Editing a minibinder against TypA/BipA

The target is the GTP-binding protein TypA/BipA from the Parcubacteria group.

Target sequence: MRREGFELQVSQPQVIIKENAGVKTEPFEEVTIDVPDDLASSVISRLTERRGVLMNIKQGHGTQRLTFEIPTRGLLGYRGQFVVDTKGLGILSSRFIEFREYVGEINRTSYGSMVSMEKGKALAFALDNLQQRGTLYIDPGTEVYVGMVIGNVSKGEDLIVNPTKGKQLTNMRSSSSDGSVYLAATVKLDIEKAMEIMSEDEYIEITPKSVRLRKKTVKK

Starting binder: MTLREIFRALRRMGFDISEEQIEEIEEAFEEGDVFEITNPRRRRLLYIREEEDDGEVYYLLERSR

Modelled complex:
Amino acid sequence: MRREGFELQVSQPQVIIKENAGVKTEPFEEVTIDVPDDLASSVISRLTERRGVLMNIKQGHGTQRLTFEIPTRGLLGYRGQFVVDTKGLGILSSRFIEFREYVGEINRTSYGSMVSMEKGKALAFALDNLQQRGTLYIDPGTEVYVGMVIGNVSKGEDLIVNPTKGKQLTNMRSSSSDGSVYLAATVKLDIEKAMEIMSEDEYIEITPKSVRLRKKTVKK
Amino acid sequence: MTLREIFRALRRMGFDISEEQIEEIEEAFEEGDVFEITNPRRRRLLYIREEEDDGEVYYLLERSR
Repeated sequence: MRREGFELQVSQPQVIIKENAGVKTEPFEEVTIDVPDDLASSVISRLTERRGVLMNIKQGHGTQRLTFEIPTRGLLGYRGQFVVDTKGLGILSSRFIEFREYVGEINRTSYGSMVSMEKGKALAFALDNLQQRGTLYIDPGTEVYVGMVIGNVSKGEDLIVNPTKGKQLTNMRSSSSDGSVYLAATVKLDIEKAMEIMSEDEYIEITPKSVRLRKKTVKK
Repeated sequence: MTLREIFRALRRMGFDISEEQIEEIEEAFEEGDVFEITNPRRRRLLYIREEEDDGEVYYLLERSR
């Protein structure tokens, strides 16, 4: 029998979508984003898709500060994708502005997780191939297990992958000098990033040495 | 991370938990226990439980809503 009802804290404010005489209004937020220059266009595209309106750009030294106004609904599920899209280098903050006329449907692209099908040590060769399909959360040498979430899939559903797959040497030619692998920056998980990224069917797993994500249920 | 470090990180993220509650949970936390933690500003509920594998203790965080 599980112990339940041990609650450490309680009180929550509610955000209400208002409706008067058939006219709906919804809360809007001002979003302030700091990102490297080369990542700003991806953020703009994503928030515009979610009915965000770019209000201002301030150029810094290799970074930009973007200001958007967006319905609160447009931010649902965005914070995790923002961490992935900015490789953990961006900062996002938001504040409530006011209620405004309901904007209707908001288009949100689905994202999946890369889920390991094998137990073992992640290899640079496998990760190099996988980084073309999304953003990785692990480096070569990381120990993985079946069901571990090791990355984001840039578009689509979950992808079952083998990060332990090595290069096959099927020919007499040497590959030693041509075997160099260059990996893009990974998202290094901590509790905050993991909390924003995690799907409802995933756990955050915390050990003395790591923060990682895993599926609640492992599919075969 | 220790349980105390986890709760302090959660508190910095806006989860409502006091140092006194952290101490009480550390002293009373048993295998299989599930604790519910609330972040009222983001309307998030979080469950935490302790598990063991091969003699190593680790923690699972699950977002409820």

Every structure and every effect on binding here is a computational prediction, not a measurement.

The first variant puts aspartate in place of the binder's Arg42 and glycine in place of Arg43, where a loop enters strand 2. The predicted outcome for target engagement is an improvement. Arg42's salt bridge to target Glu196 and Arg43's packing against target Gln12 disappear, but so does a close approach to target Arg79. Relief of that repulsion may help, though the edits come together and the pose shifts. This variant becomes the incumbent, the best design so far and the base for further edits.

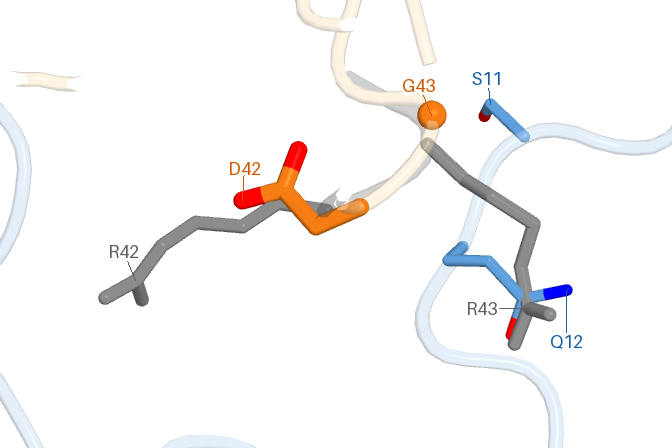
Aspartate and glycine in place of Arg42 and Arg43 near target Ser11 and Gln12, with old side chains gray, new ones orange and target residues blue. These views use one predicted model apiece and draw its polar contacts as dashes; a bond that most other predictions lack is treated as absent in the text.

With glutamate in place of Arg44 on strand 2, the binder is predicted to perform worse than the incumbent. Arginine grazes target Met195 and Glu196, whereas glutamate holds no contact. A negative charge may be unwelcome near Glu196.

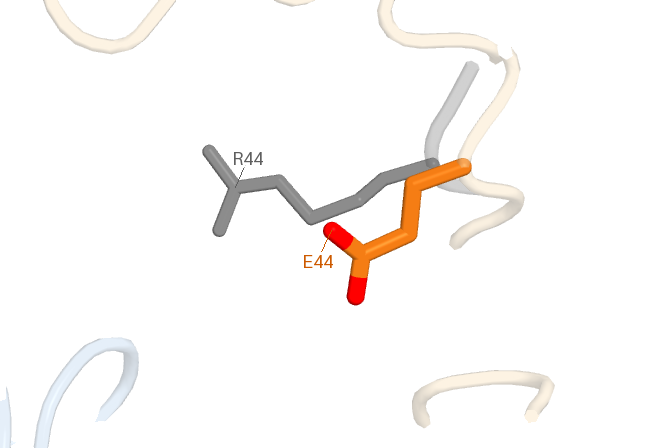
Glutamate in place of binder Arg44.

With glutamate in place of Leu60 on strand 3, the design is expected to prove a far inferior binder. Leucine lies against target Tyr203, Glu205 and Arg214, and the variant cannot be placed reliably. Probably the edit both sacrifices nonpolar packing and repels Glu205.

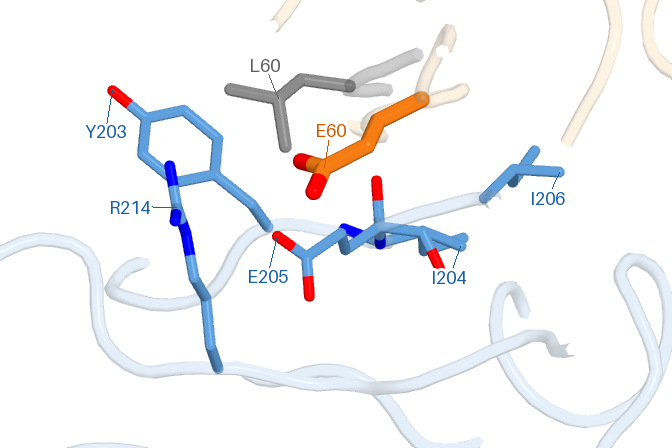
Glutamate in place of Leu60, overlaid on the earlier pose beside target Tyr203, Glu205 and Arg214.

Asparagine in place of Asp42, glutamine in place of Gly43 and isoleucine in place of Leu60 together shift predicted binding unfavorably. The pose moves, and the two amides only skim the target's N-terminal segment. Isoleucine keeps target Tyr203 and Glu205 but loses Arg214, so its branching may fit less well, though it cannot be blamed alone.

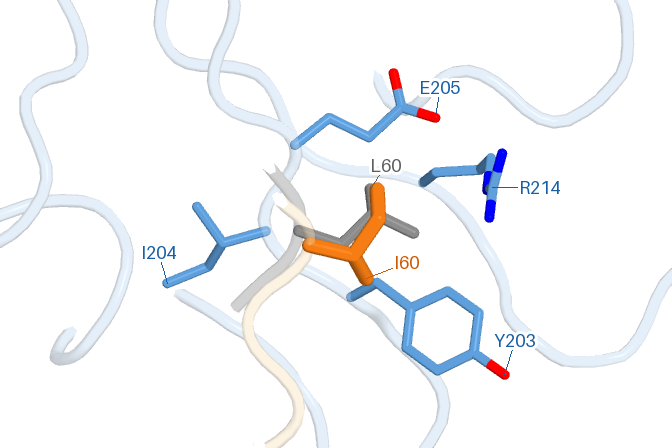
Isoleucine in place of Leu60, with target Tyr203, Glu205 and Arg214.

For valine in place of Ile6 on helix 1 and isoleucine in place of Arg49 on strand 2, the computed outcome is a loss. Position 6 still rests on target Ile191 and Ile206, and position 49 still brushes target Tyr203. The contacts do not explain the decline.

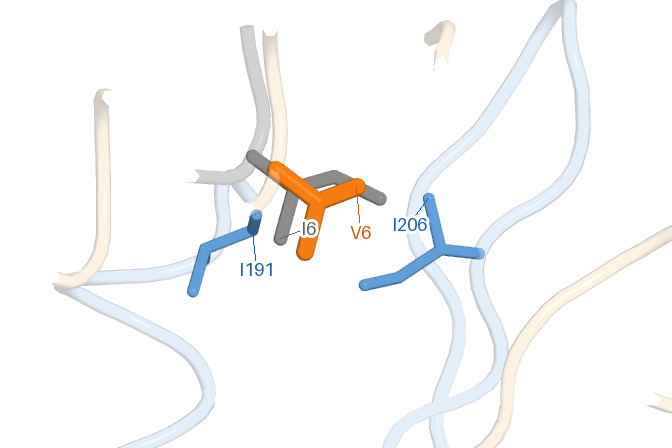
Valine in place of Ile6, with target Ile191 and Ile206.

A variant with valine in place of Ile6, threonine in place of Val57 and phenylalanine in place of Leu61 is predicted to perform far worse than the incumbent. No dependable pose emerges. Val57 only grazes target Pro208, but Leu61 pairs its backbone with target Ile204 and packs against Ile204 and Ile206. A bulky ring there may disrupt strand pairing, although that edit is not isolated.

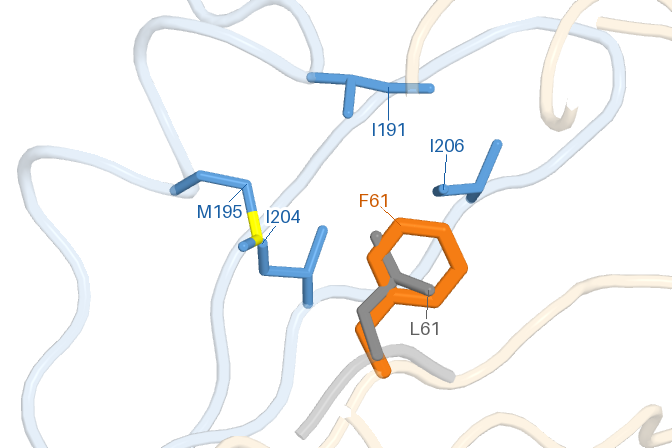
Phenylalanine in place of Leu61, with target Ile191, Met195, Ile204 and Ile206.

With tryptophan in place of Ala9 on helix 1 and tyrosine in place of Phe15 in the following loop, the design is expected to be an inferior binder. Tryptophan keeps alanine's contact with target Ile191 and adds Asp190 and Glu192, while tyrosine stays on target Met195. The large ring may suit those acids poorly, or the hydroxyl may be costly in a nonpolar spot.

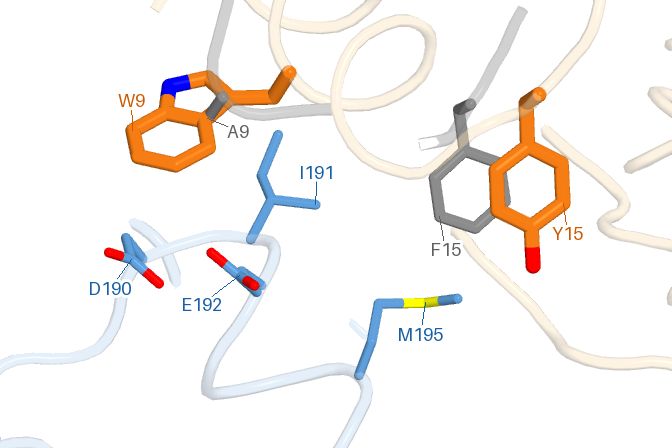
Tryptophan and tyrosine in place of Ala9 and Phe15, with target Asp190, Ile191, Glu192 and Met195.

Tyrosine in place of Phe35 on strand 1 leaves predicted binding about where it was. Neither ring keeps a hold on the target, and although binder Ala9 loses contact with target Ile191, that seems to matter little. The incumbent stays.

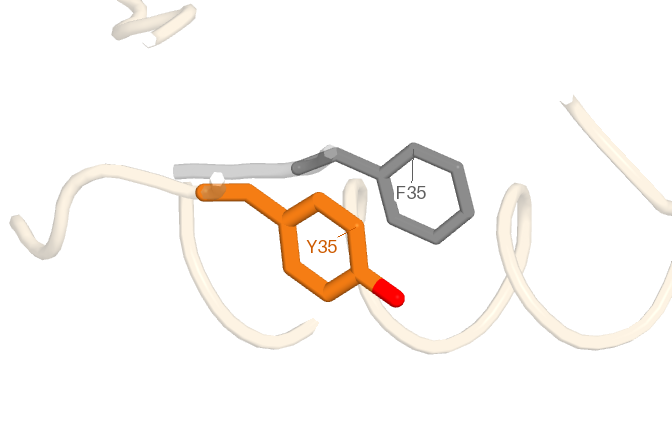
Tyrosine in place of binder Phe35.

For valine in place of Ile6, arginine in place of Tyr58 and valine in place of Ser64, the predicted outcome is an improvement. On strand 3, arginine preserves tyrosine's packing against target Glu205 and Thr207 and adds a salt bridge to Glu205, despite nearby target Arg212 and Arg214. Binder Glu51 gains a bridge to Arg214 while nearing Glu205, and binder Glu56 settles on target Pro208. Position 6 keeps its partners and position 64 has none, so the new charge pairs are the likeliest explanation, though unproven. All three edits carry forward.

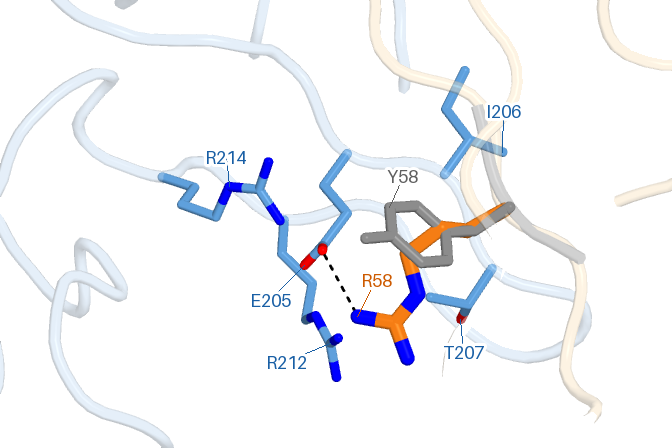
Arginine in place of Tyr58, with target Glu205, Thr207, Arg212 and Arg214.

The form with leucine in place of Glu56 and glutamate in place of Leu61, both on strand 3, is modelled as performing far worse than the incumbent. It docks differently, with position 56 trading target Pro208 for Gln9. Position 61 loses its backbone bond and its packing at target Ile204 and Ile206, plausibly because burying a charge against isoleucines is costly.

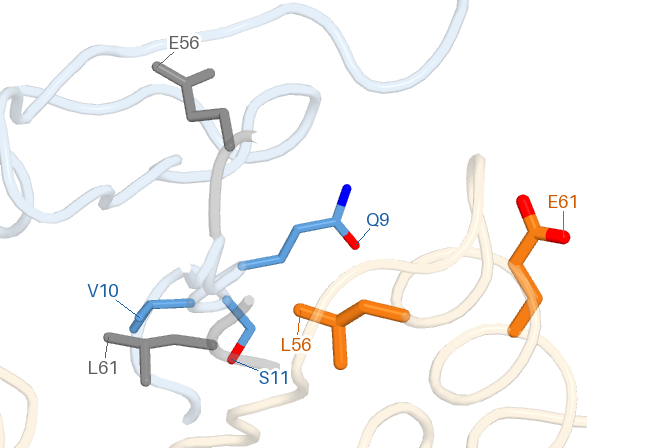
Leucine and glutamate in place of Glu56 and Leu61, with target Gln9, Val10 and Ser11.

With lysine in place of Gln21 on helix 2, the design is expected to prove a superior binder. Neither residue makes a lasting target contact, so the contacts offer no explanation. The edit joins the incumbent.

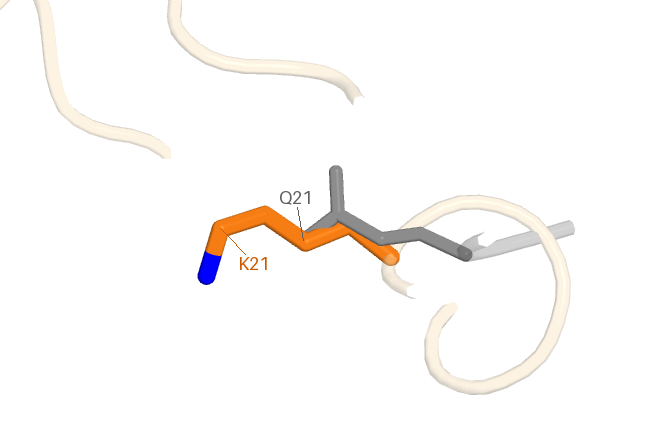
Lysine in place of binder Gln21.

Leucine in place of Met13, isoleucine in place of Leu46 and aspartate in place of Glu52 shift predicted binding sharply for the worse. Met13, on helix 1, spans target Glu192 and Met195, but leucine reaches only Glu192. On strand 2, position 46 keeps Met195 and position 52 has no stable partner. The pose moves, and a new salt bridge from binder Arg44 to target Glu196 does not compensate.

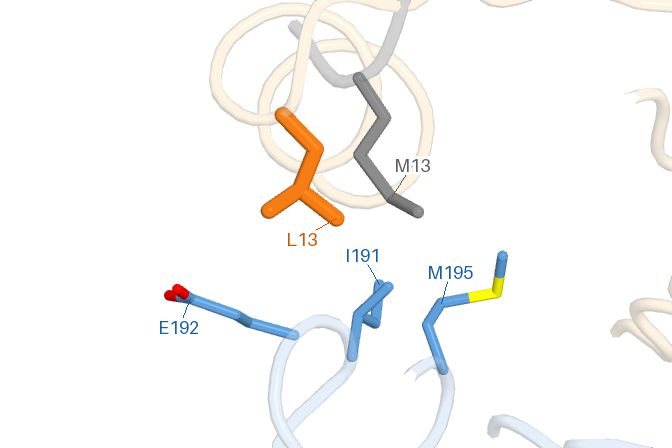
Leucine in place of Met13, with target Ile191, Glu192 and Met195.

For isoleucine in place of Leu46 alone, the computed outcome is essentially no change, and the incumbent stays. Both isomers cover target Met195. This suggests the preceding loss owes more to the other edits, probably the removal of Met13's long, flexible side chain.

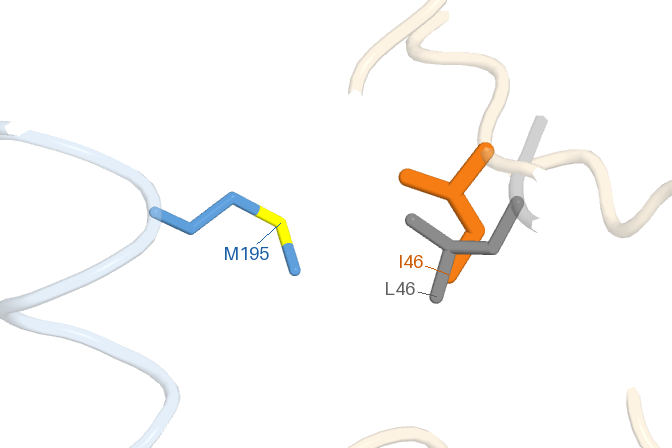
Isoleucine in place of Leu46, with target Met195.

The variant with tryptophan in place of Phe15 is predicted to perform far worse than the incumbent. Either ring lies on target Met195, while binder Leu10 gains target Ile191 and binder Glu56 loses target Pro208. These small changes hardly explain so large a drop. Since the variant containing Tyr15 also fares worse, the site may prefer a compact, wholly nonpolar ring.

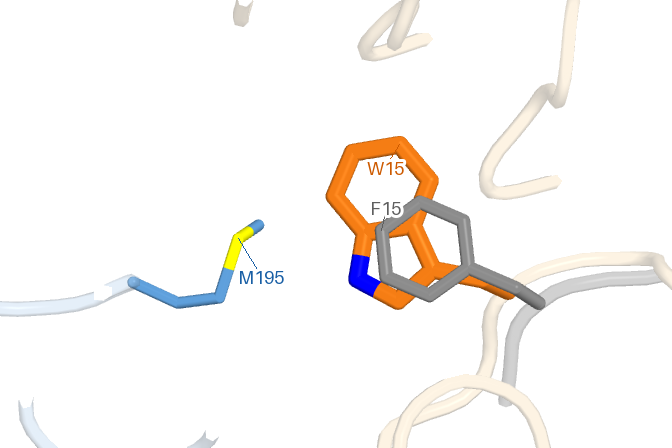
Tryptophan in place of Phe15, with target Met195.

With tyrosine in place of Met1, leucine in place of Gly43 and lysine in place of Arg65, the design is expected to be an inferior binder. At the N-terminus, tyrosine retains methionine's packing against target Ile191 and Ile206 and its backbone bonds to Thr207 and Pro208, and adds target Ser210 and Val211. The pose shifts, position 43 brushes target Gln14 instead of Val10, and position 65 remains unengaged. The added contacts bring no net gain, and the responsible edit is unclear.

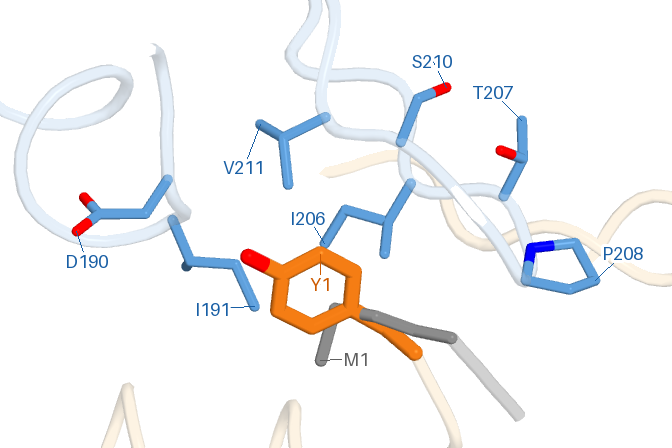
Tyrosine in place of Met1, with target Ile191, Ile206, Ser210 and Val211.

Lysine in place of Met13 and valine in place of Arg44 shift predicted binding very unfavorably. Lysine keeps target Glu192 and bridges to Glu196 but leaves Met195, and valine loses arginine's light touch on Met195 and Glu196. Binder Arg12 gains a bridge to Glu192, while binder Arg63 loses its hydrogen bond to the backbone of target Met198. Salt bridges apparently cannot replace the lost packing, though either edit may contribute.

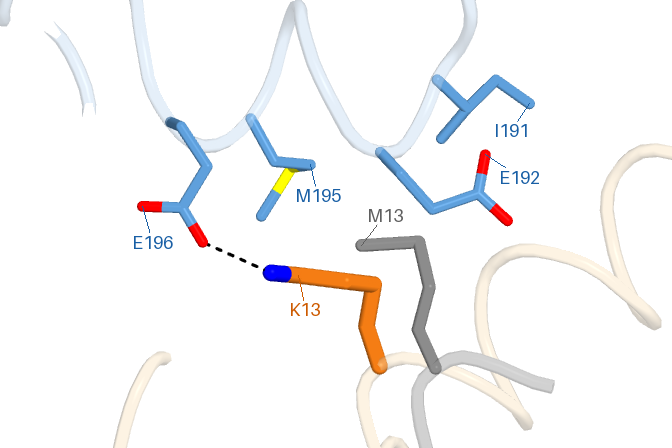
Lysine in place of Met13, with target Glu192, Met195 and Glu196.

The best design overall carries Val6, Lys21, Asp42, Gly43, Arg58 and Val64. Its interface is confidently modelled, and it is predicted to bind far better than the starting design.

Final binder: MTLREVFRALRRMGFDISEEKIEEIEEAFEEGDVFEITNPRDGRLLYIREEEDDGEVRYLLERVR

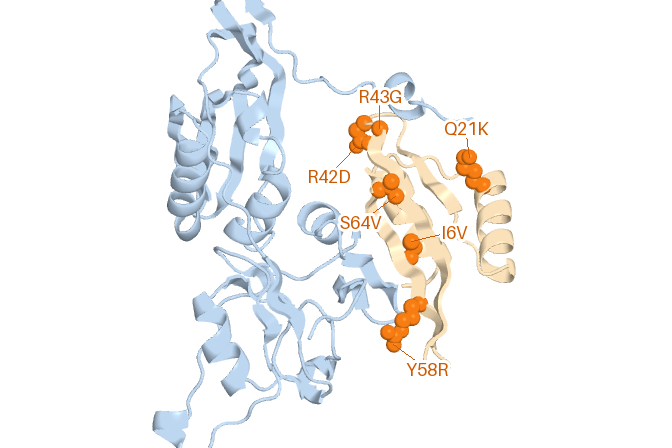
The final complex, with the target pale blue, the binder pale orange and side chains that differ from the start as orange spheres.

The predictions favor a binder whose strand 3 pairs with the target's strand, through backbone bonds from binder Tyr59 and Leu61 to target Ile206 and Ile204. Leucine is preferred at binder positions 60 and 61. Nonpolar side chains cover the adjoining surface: binder Met1 and Val6 on target Ile191 and Ile206, and binder Met13, Phe15 and either leucine or isoleucine at 46 on target Met195.

Around this core, the favored design pairs binder Arg58, Glu51 and Glu62 with target Glu205, Arg214 and Lys216, respectively, and binder Arg63 hydrogen-bonds to the target backbone. It does without the arginines at binder positions 42 and 43. The predictions argue against glutamate at 44 or 60 and tryptophan at 15 and, less directly because the edits come in groups, against replacing Met13 or putting charge or bulk at 61.